# A nanobody against a Treponema VWA domain

The target was a VWA domain-containing protein from Treponema, and the sequence used may represent just one domain of it.

Target sequence: MTKVLVVIDNSGSMFCLSKSDILESICRSIYLHEDIEADYYRWDTSITRIDYQNEELIKDVKGTANLGALVDFIEQQVVGNIILLTDGYIDGDKTDLNRILKENKEIKVRLVGVGADWNSVVSSQLFPPSFIAENKTWYIFNTLELDAALDSFLEV

Starting nanobody (VHH, 121 residues): QVQLVESGGGLVQAGGSLRLSCAASGFIFSGNNMAWYRQAPGKEREWVAAIHNGDGYSRYADSVKGRFTISRDNAKNTVYLQMNSLKPEDTAVYYCNVLLEQPDGILKNYWGQGTQVTVSA

Predicted starting complex, target first:
Amino acid sequence: MTKVLVVIDNSGSMFCLSKSDILESICRSIYLHEDIEADYYRWDTSITRIDYQNEELIKDVKGTANLGALVDFIEQQVVGNIILLTDGYIDGDKTDLNRILKENKEIKVRLVGVGADWNSVVSSQLFPPSFIAENKTWYIFNTLELDAALDSFLEV
Amino acid sequence: QVQLVESGGGLVQAGGSLRLSCAASGFIFSGNNMAWYRQAPGKEREWVAAIHNGDGYSRYADSVKGRFTISRDNAKNTVYLQMNSLKPEDTAVYYCNVLLEQPDGILKNYWGQGTQVTVSA
Repeated sequence: MTKVLVVIDNSGSMFCLSKSDILESICRSIYLHEDIEADYYRWDTSITRIDYQNEELIKDVKGTANLGALVDFIEQQVVGNIILLTDGYIDGDKTDLNRILKENKEIKVRLVGVGADWNSVVSSQLFPPSFIAENKTWYIFNTLELDAALDSFLEV
Repeated sequence: QVQLVESGGGLVQAGGSLRLSCAASGFIFSGNNMAWYRQAPGKEREWVAAIHNGDGYSRYADSVKGRFTISRDNAKNTVYLQMNSLKPEDTAVYYCNVLLEQPDGILKNYWGQGTQVTVSA
């Protein structure tokens, strides 16, 4: 079984019925995957562990997803396969995120874009071009590419 | 009540060694990853090393790789940082850290009081 951490953007832009349906579909596919064991978290001003089967994926919507909280979470993962479910509208100081992904090759983050309007250029907004060209700790996938994102944890 | 108490800091000459300890209480120690951070005067706190709760895997900042070793003793609820080949730039207050799930599910950082490490040239 491959352990995966599912981090769900719970910011205001994620509050939309179509995104809720997409999130549920994605999380159900992960939950039923025979080779993956997942833990689920909401991400807004903090990181909150949730029980996927008994809790709503988007709850008590708070205005922004705090990059500092995400960085703290990632720093505490000694080894980790992270799926980040977000519409890609991420604000804040990106310096620490850039640093920890560059320094920690054992951490793999796969962003899966959520919603028809998701920000497909989020990587170029978060990171300099040299980081994107050199770093294999961060990849983005559209909503329909979930299986490819999951496979990237099983083979590598 | 969660408590993290660091010890083992002190003054040492460059090239020397120190071993830091962090005694933990108030949570299930064996179920949680543990980490060391440090903060030099006038700088932001920075991550140094982390150790996994279950598979014995550890991870290090590039600046300390090969010189520092994190370890844990679950029977004693203690995490250690063995610091070898110390350099003046290692001078800092060293903090023990855990990120714990609260009863409401929110993850919260807990810090010890810190222990001073001073490396003289």

All structures here were generated by a model, and every effect on binding was predicted from those structures rather than measured. Residues are numbered sequentially along each chain, not by an antibody numbering scheme.

The starting design could not be placed on the target with confidence, so it offered no dependable contacts to inspect. It served as the first incumbent, meaning the best design so far. Each trial applied one or more swaps to the incumbent and was compared with it.

## 1. p.Arg59His, p.Gly105Arg and p.Leu107Gly

With one swap in the binder's CDR2 and two in CDR3, the modelled interface deteriorated. Neither design had a reliable position on the target, so contacts could not explain the difference. Chemically, the swaps shortened the side chain at 59, put a long cation in place of a flexible glycine at 105, and removed a hydrophobic side chain at 107. Their effects could not be separated, and the starting design remained the incumbent.

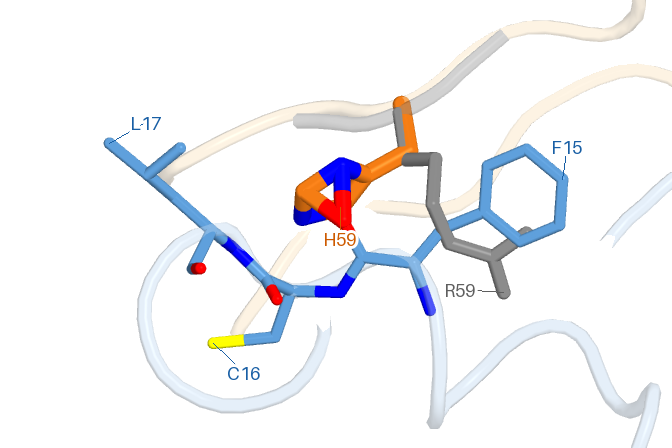
The p.Arg59His swap near target Phe15, Cys16 and Leu17, with the old binder laid onto the new pose, the old side chain in gray, the new one in orange and target residues in blue. In every panel, a dashed line is a polar contact in that particular model; the description keeps to bonds found in a majority of the models.

## 2. p.Arg59Ala

This single CDR2 swap improved the modelled interface greatly. The nanobody now settled into a defined pose, with its Ala59 just brushing target Val78 and Asn104.

Such faint contacts seemed unlikely to account for so large a gain. More plausibly, the long, charged arginine had obstructed this approach, and a methyl group let the surrounding binder surface reach the target. The variant became the incumbent, carrying Ala59 forward.

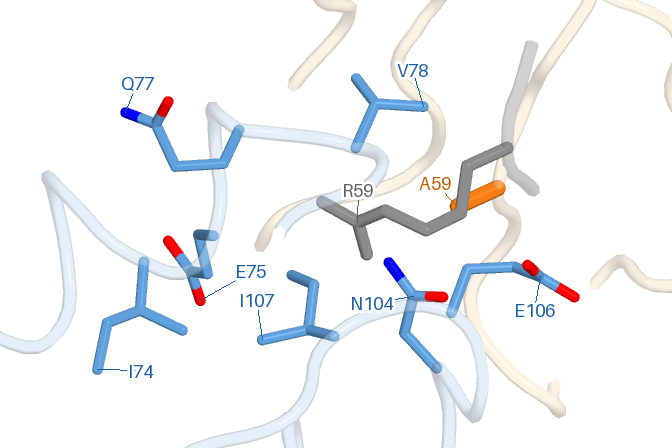
The p.Arg59Ala swap, with surrounding target residues including Glu75, Val78 and Asn104.

## 3. p.Ile106Leu

The modelled interface deteriorated sharply when this CDR3 isoleucine became its isomer. Binder Ile106 had packed against Thr48 on a target strand, whereas the Leu106 variant had no dependable pose.

The two side chains have the same size and similar hydrophobicity but branch at different carbons. Local shape or backbone preference may therefore have mattered, although the one known contact did not explain the scale of the loss. Ile106 stayed.

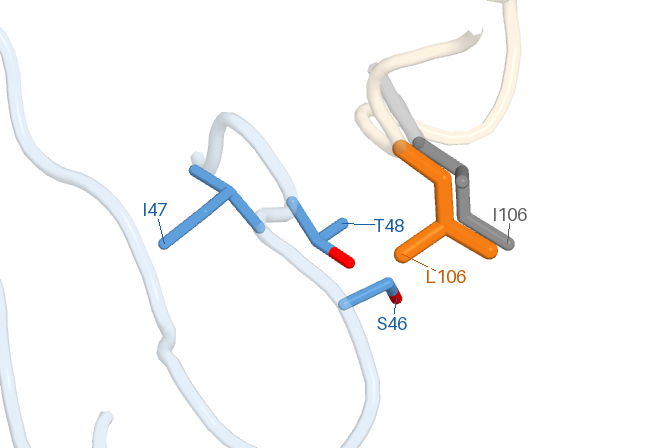
The p.Ile106Leu swap beside target Ser46, Ile47 and Thr48, with the variant laid onto the earlier design's pose.

## 4. p.Tyr57Lys, p.Ser58Gln and p.Leu107His

Together these swaps caused a large deterioration in the modelled interface. In the incumbent's CDR2, Tyr57 had rested on target Val79, and Ser58 had grazed Val78. In CDR3, Leu107 had packed against target Tyr41, Ile47 and Phe73, while its backbone hydrogen-bonded to that of Ile47.

The variant could no longer be placed reliably. Putting polar histidine against a largely hydrophobic patch was a plausible cause, but charged lysine beside a valine or the longer glutamine could also have contributed. None of the swaps was kept.

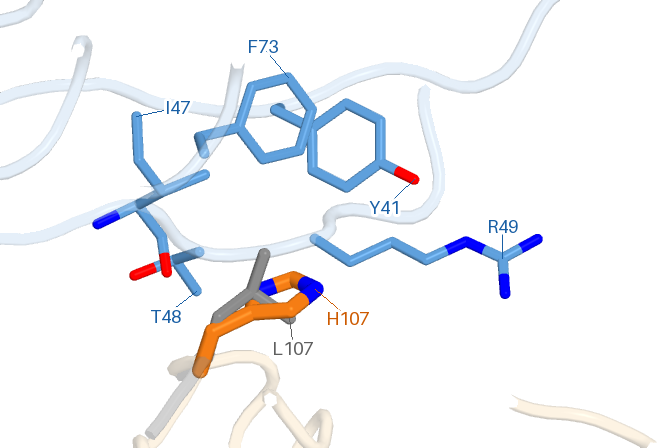
The p.Leu107His swap among target Tyr41, Ile47 and Phe73, with the variant laid onto the earlier design's pose.

## 5. p.Asp104Phe

An aromatic ring at this CDR3 position made the modelled interface deteriorate. Binder Asp104 had made only glancing contact with target Thr48, and Phe104 did little more, skimming Thr48 and Arg49. Meanwhile, binder Ile106 lost its packing on Thr48.

The ring apparently found no surface to bury itself against and may have disturbed the neighbouring part of the loop. The incumbent kept Asp104.

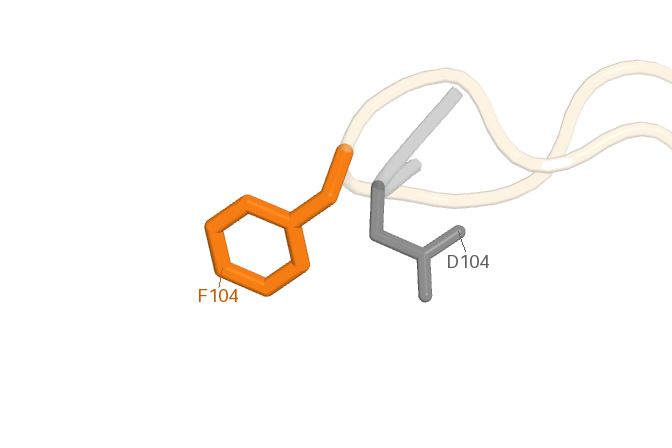
The p.Asp104Phe swap, with no target residue close enough to be drawn.

## 6. p.Leu99Val

Shortening this CDR3 side chain led the modelled interface to deteriorate severely. Binder Leu99 had packed on Phe73 and Gln76 of a target helix, and its backbone had formed a hydrogen bond to Gln76. With Val99, the pose became uncertain.

Valine is also hydrophobic, but it is one carbon smaller and branches next to the backbone. It probably could not reach the surface that leucine covered. Leu99 was retained.

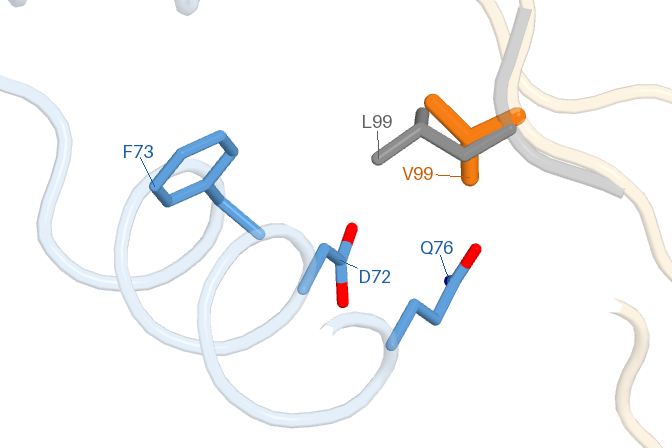
The p.Leu99Val swap near target Asp72, Phe73 and Gln76, with the variant laid onto the earlier design's pose.

## 7. p.Asn33Asp

The modelled interface deteriorated greatly after this CDR1 swap. Binder Asn33 had hydrogen-bonded to the backbone of target Gln76 and Gln77, at the end of the helix, and packed on Val78. The Asp33 variant had no trustworthy placement.

Backbone carbonyls at a helix's C-terminal end are often free to accept hydrogen bonds. Asparagine's amide can donate to them, whereas aspartate's carboxylate cannot and brings an unfavourable negative charge. That difference likely outweighed their nearly identical shapes. Asn33 remained.

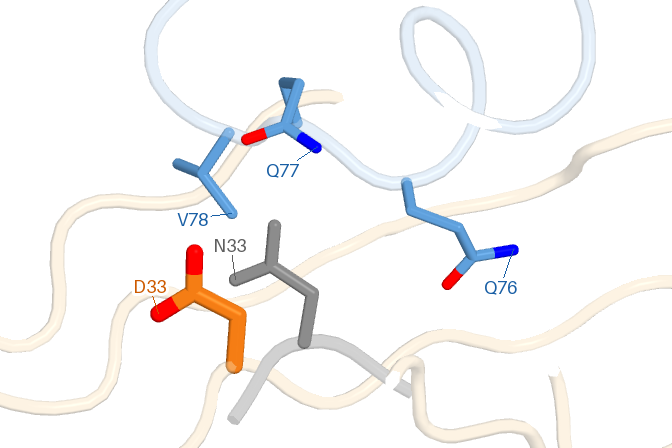
The p.Asn33Asp swap beside target Gln76, Gln77 and Val78.

## 8. p.Ile106Val

Trimming one carbon from this CDR3 residue improved the modelled interface. Binder Val106 packed on target Thr48 just as Ile106 had, so the contacts did not explain the gain.

Valine keeps the branching near the backbone that leucine had lacked in trial 3, and it may have sat more comfortably beside the target strand. At the least, isoleucine's extra carbon appeared unnecessary. The new incumbent carried Ala59 and Val106.

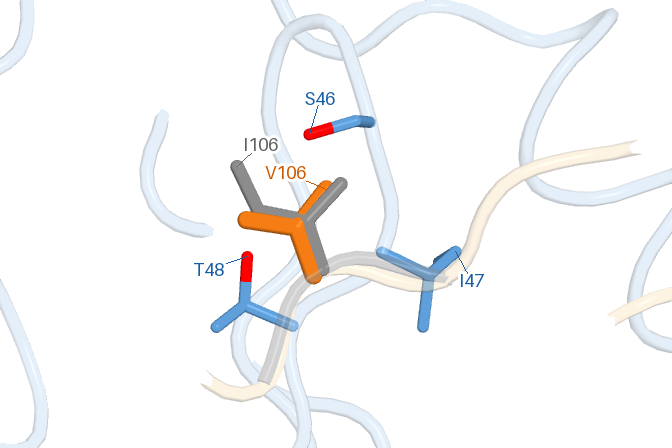
The p.Ile106Val swap next to target Ser46, Ile47 and Thr48.

## 9. p.Tyr57Ala

Removing this CDR2 ring left the modelled interface essentially unchanged. Binder Tyr57 had packed on target Val79 and Glu106, while Ala57 only skimmed Val78 and Val79. Binder Asn33 also lost its packing on Val78.

These contacts evidently contributed little on balance, a reminder that a large side chain can touch the target without being an anchor. With no gain from the swap, the incumbent kept Tyr57.

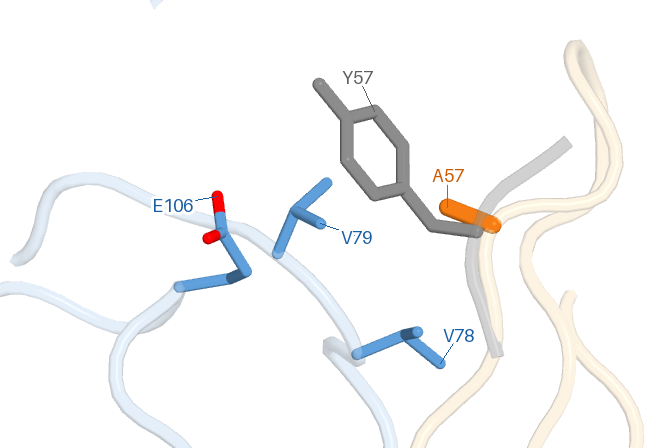
The p.Tyr57Ala swap near target Val78, Val79 and Glu106.

## 10. p.Leu107Tyr

With tyrosine at this CDR3 position, the modelled interface deteriorated. Binder Tyr107 preserved leucine's packing on target Tyr41 and Ile47 and the backbone hydrogen bond with Ile47, but it no longer packed on Phe73. Binder Asn109 also lost a hydrogen bond to target Gln76.

Leucine had bridged the target's strands and helix. The longer, flat ring seemed less able to fit between them and may have shifted CDR3 away from the helix. Leu107 stayed.

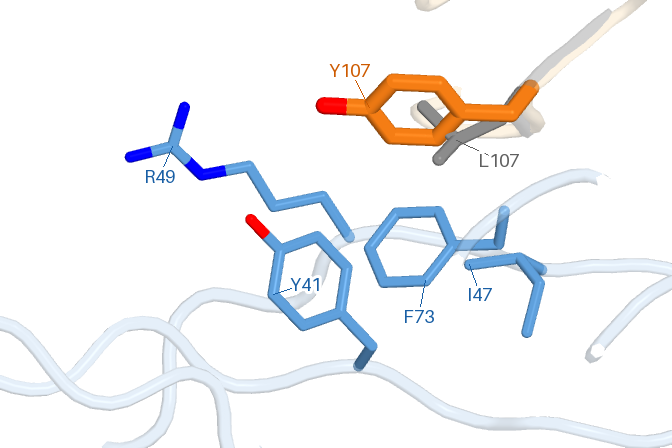
The p.Leu107Tyr swap among target Tyr41, Ile47, Arg49 and Phe73.

## 11. p.Ala35Val, p.Val106Glu and p.Asn109Pro

The modelled interface improved under this combination. In CDR1, Val35 packed on target Gln76, which Ala35 had only grazed. In CDR3, Glu106 exchanged valine's packing on Thr48 for packing and a hydrogen bond with target Ser46. Pro109 made no persistent target contact, giving up the hydrogen bonds from Asn109 to Asp72 and Gln76. Elsewhere, binder framework residue Trp47 gained a hydrogen bond to the backbone of target Glu75.

Fuller packing at 35, a polar partner for the serine hydroxyl and a loop stiffened by proline could each have helped, but no swap was isolated. All three joined Ala59 in the new incumbent.

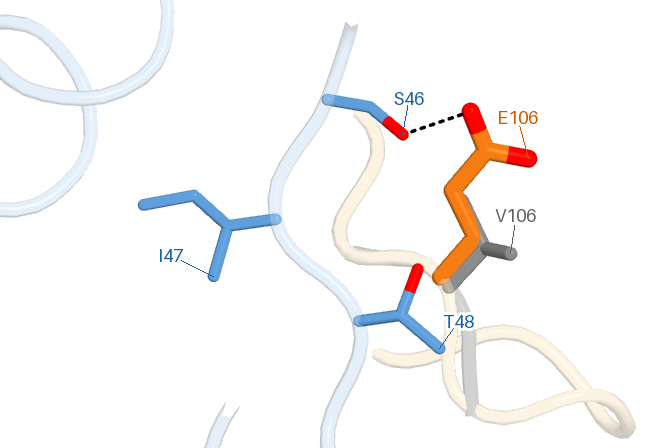
The p.Val106Glu swap beside target Ser46, Ile47 and Thr48.

## 12. p.Asn97Ile, p.Leu99Asn and p.Gly105Asp

A steep deterioration of the modelled interface followed these CDR3 swaps. Binder Asn97 had lightly touched target Gln76, Leu99 had packed on Phe73 and Gln76, and Gly105 had formed a backbone-to-backbone hydrogen bond with Arg49. The variant had no reliable pose.

A short, polar residue at 99 would be expected to cover Phe73 poorly, in keeping with trial 6. However, branched isoleucine at 97 or the loss of glycine's flexibility at 105 could also have reshaped the loop. The incumbent stood.

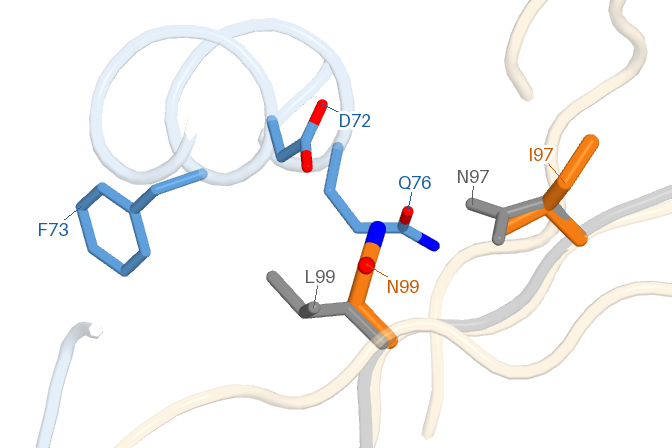
The p.Leu99Asn and p.Asn97Ile swaps near target Asp72, Phe73 and Gln76, with the variant laid onto the earlier design's pose.

## 13. p.Val35Pro, p.Gly105Ala and p.Glu106Tyr

The modelled interface deteriorated heavily with this set, although the nanobody kept a defined pose. Binder Pro35 still packed on target Gln76. Ala105 retained the backbone hydrogen bond with Arg49 and added packing against it. Tyr106 packed on Ser46 but lacked glutamate's hydrogen bond, and binder Trp47 lost its bond to the Glu75 backbone.

The lost hydrogen bonds may have mattered. Proline, which has no backbone NH, could also have strained the nanobody strand at position 35. The cause remained unresolved, and no swap was adopted.

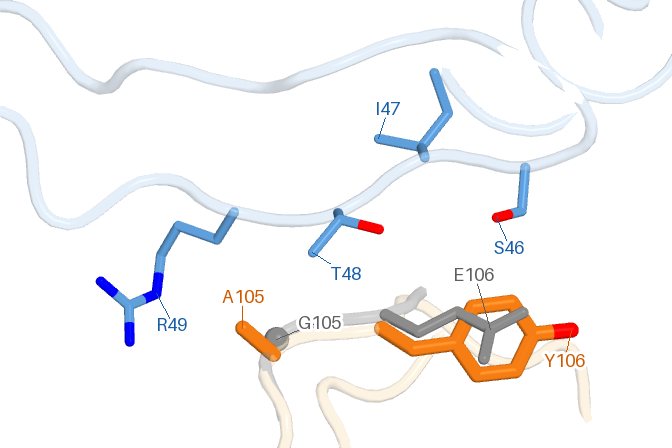
The p.Glu106Tyr and p.Gly105Ala swaps along target Ser46, Ile47, Thr48 and Arg49.

## 14. p.Ile51Met, p.Glu101Leu and p.Asp104Gln

These swaps made the modelled interface deteriorate drastically. In CDR3, Glu101 had packed on target Arg49 and formed a salt bridge with it, while Asp104 had brushed Thr48 and Arg49. Ile51 in CDR2 had made only marginal contact with target Val78. The variant could not be positioned with confidence.

Removing both negative charges near Arg49, especially the salt-bridging one, was a reasonable explanation, though an effect of methionine on CDR2 could not be excluded. The incumbent was unchanged.

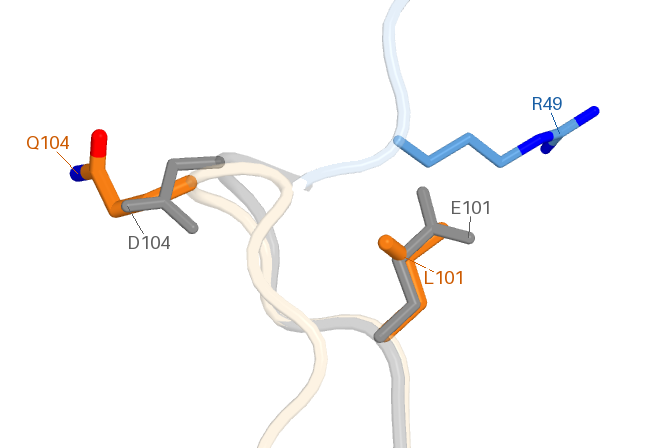
The p.Glu101Leu and p.Asp104Gln swaps near target Arg49, with the variant laid onto the earlier design's pose.

## 15. p.Leu99Gln

Glutamine at this CDR3 position caused the modelled interface to deteriorate. Binder Gln99 still packed on target Gln76 and gained a hydrogen bond to the backbone of Asp72, but leucine's packing on Phe73 was gone.

The new polar contact apparently did not repay the lost hydrophobic one. Together with the valine result, this suggested that position 99 needed both reach and a nonpolar tip. Leu99 was kept.

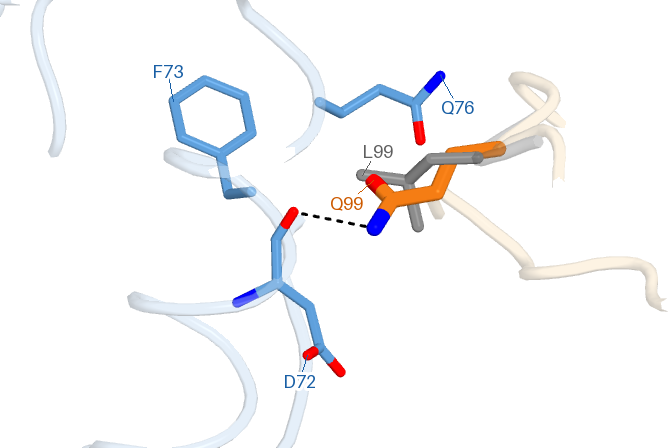
The p.Leu99Gln swap beside target Asp72, Phe73 and Gln76.

## The resulting design

The best design overall came from trial 11. It differed from the start by p.Ala35Val, p.Arg59Ala, p.Ile106Glu and p.Asn109Pro, and its modelled interface was both confident and greatly improved.

Final sequence: QVQLVESGGGLVQAGGSLRLSCAASGFIFSGNNMVWYRQAPGKEREWVAAIHNGDGYSAYADSVKGRFTISRDNAKNTVYLQMNSLKPEDTAVYYCNVLLEQPDGELKPYWGQGTQVTVSA

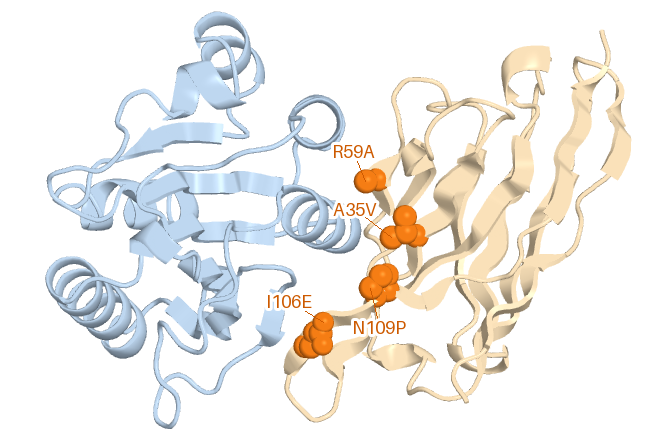
The whole final complex, with the target in pale blue, the binder in pale orange and side chains that differ from the start as orange spheres.

## What this target wants from a binder

The predictions favored leucines at binder positions 99 and 107, both packing on target Phe73, with Leu107 also covering Tyr41 and Ile47. They favored a hydrogen-bond donor, Asn33, against the backbone of target Gln76 and Gln77, and a small residue at 59 near Val78 and Asn104.

Along the target strand, the preferred model paired the backbones of binder Gly105 and Leu107 with Arg49 and Ile47. Binder Glu101 offered an opposite charge to Arg49, Glu106 hydrogen-bonded to Ser46, and Val35 packed on Gln76 of the helix, though these side chains were tested only in combinations. The ring of binder Tyr57 appeared dispensable.

The binder's framework also took part. Tyr37 and Trp47 engaged target Glu75, Trp47 also reached Arg99 and Ile100, and Asp62 and Lys65 met Glu103. Binder Glu44 and Asp62 lay near the like charges of target Asp96 and Glu103, possible liabilities that went untested.

The predictions argued against arginine at binder position 59, aspartate at 33, shorter or polar residues at 99, leucine at 106, and aromatic bulk at 104 or 107. Above all, they favored side chains that closely fitted the surface around target Phe73 and satisfied the exposed backbone at the end of its helix.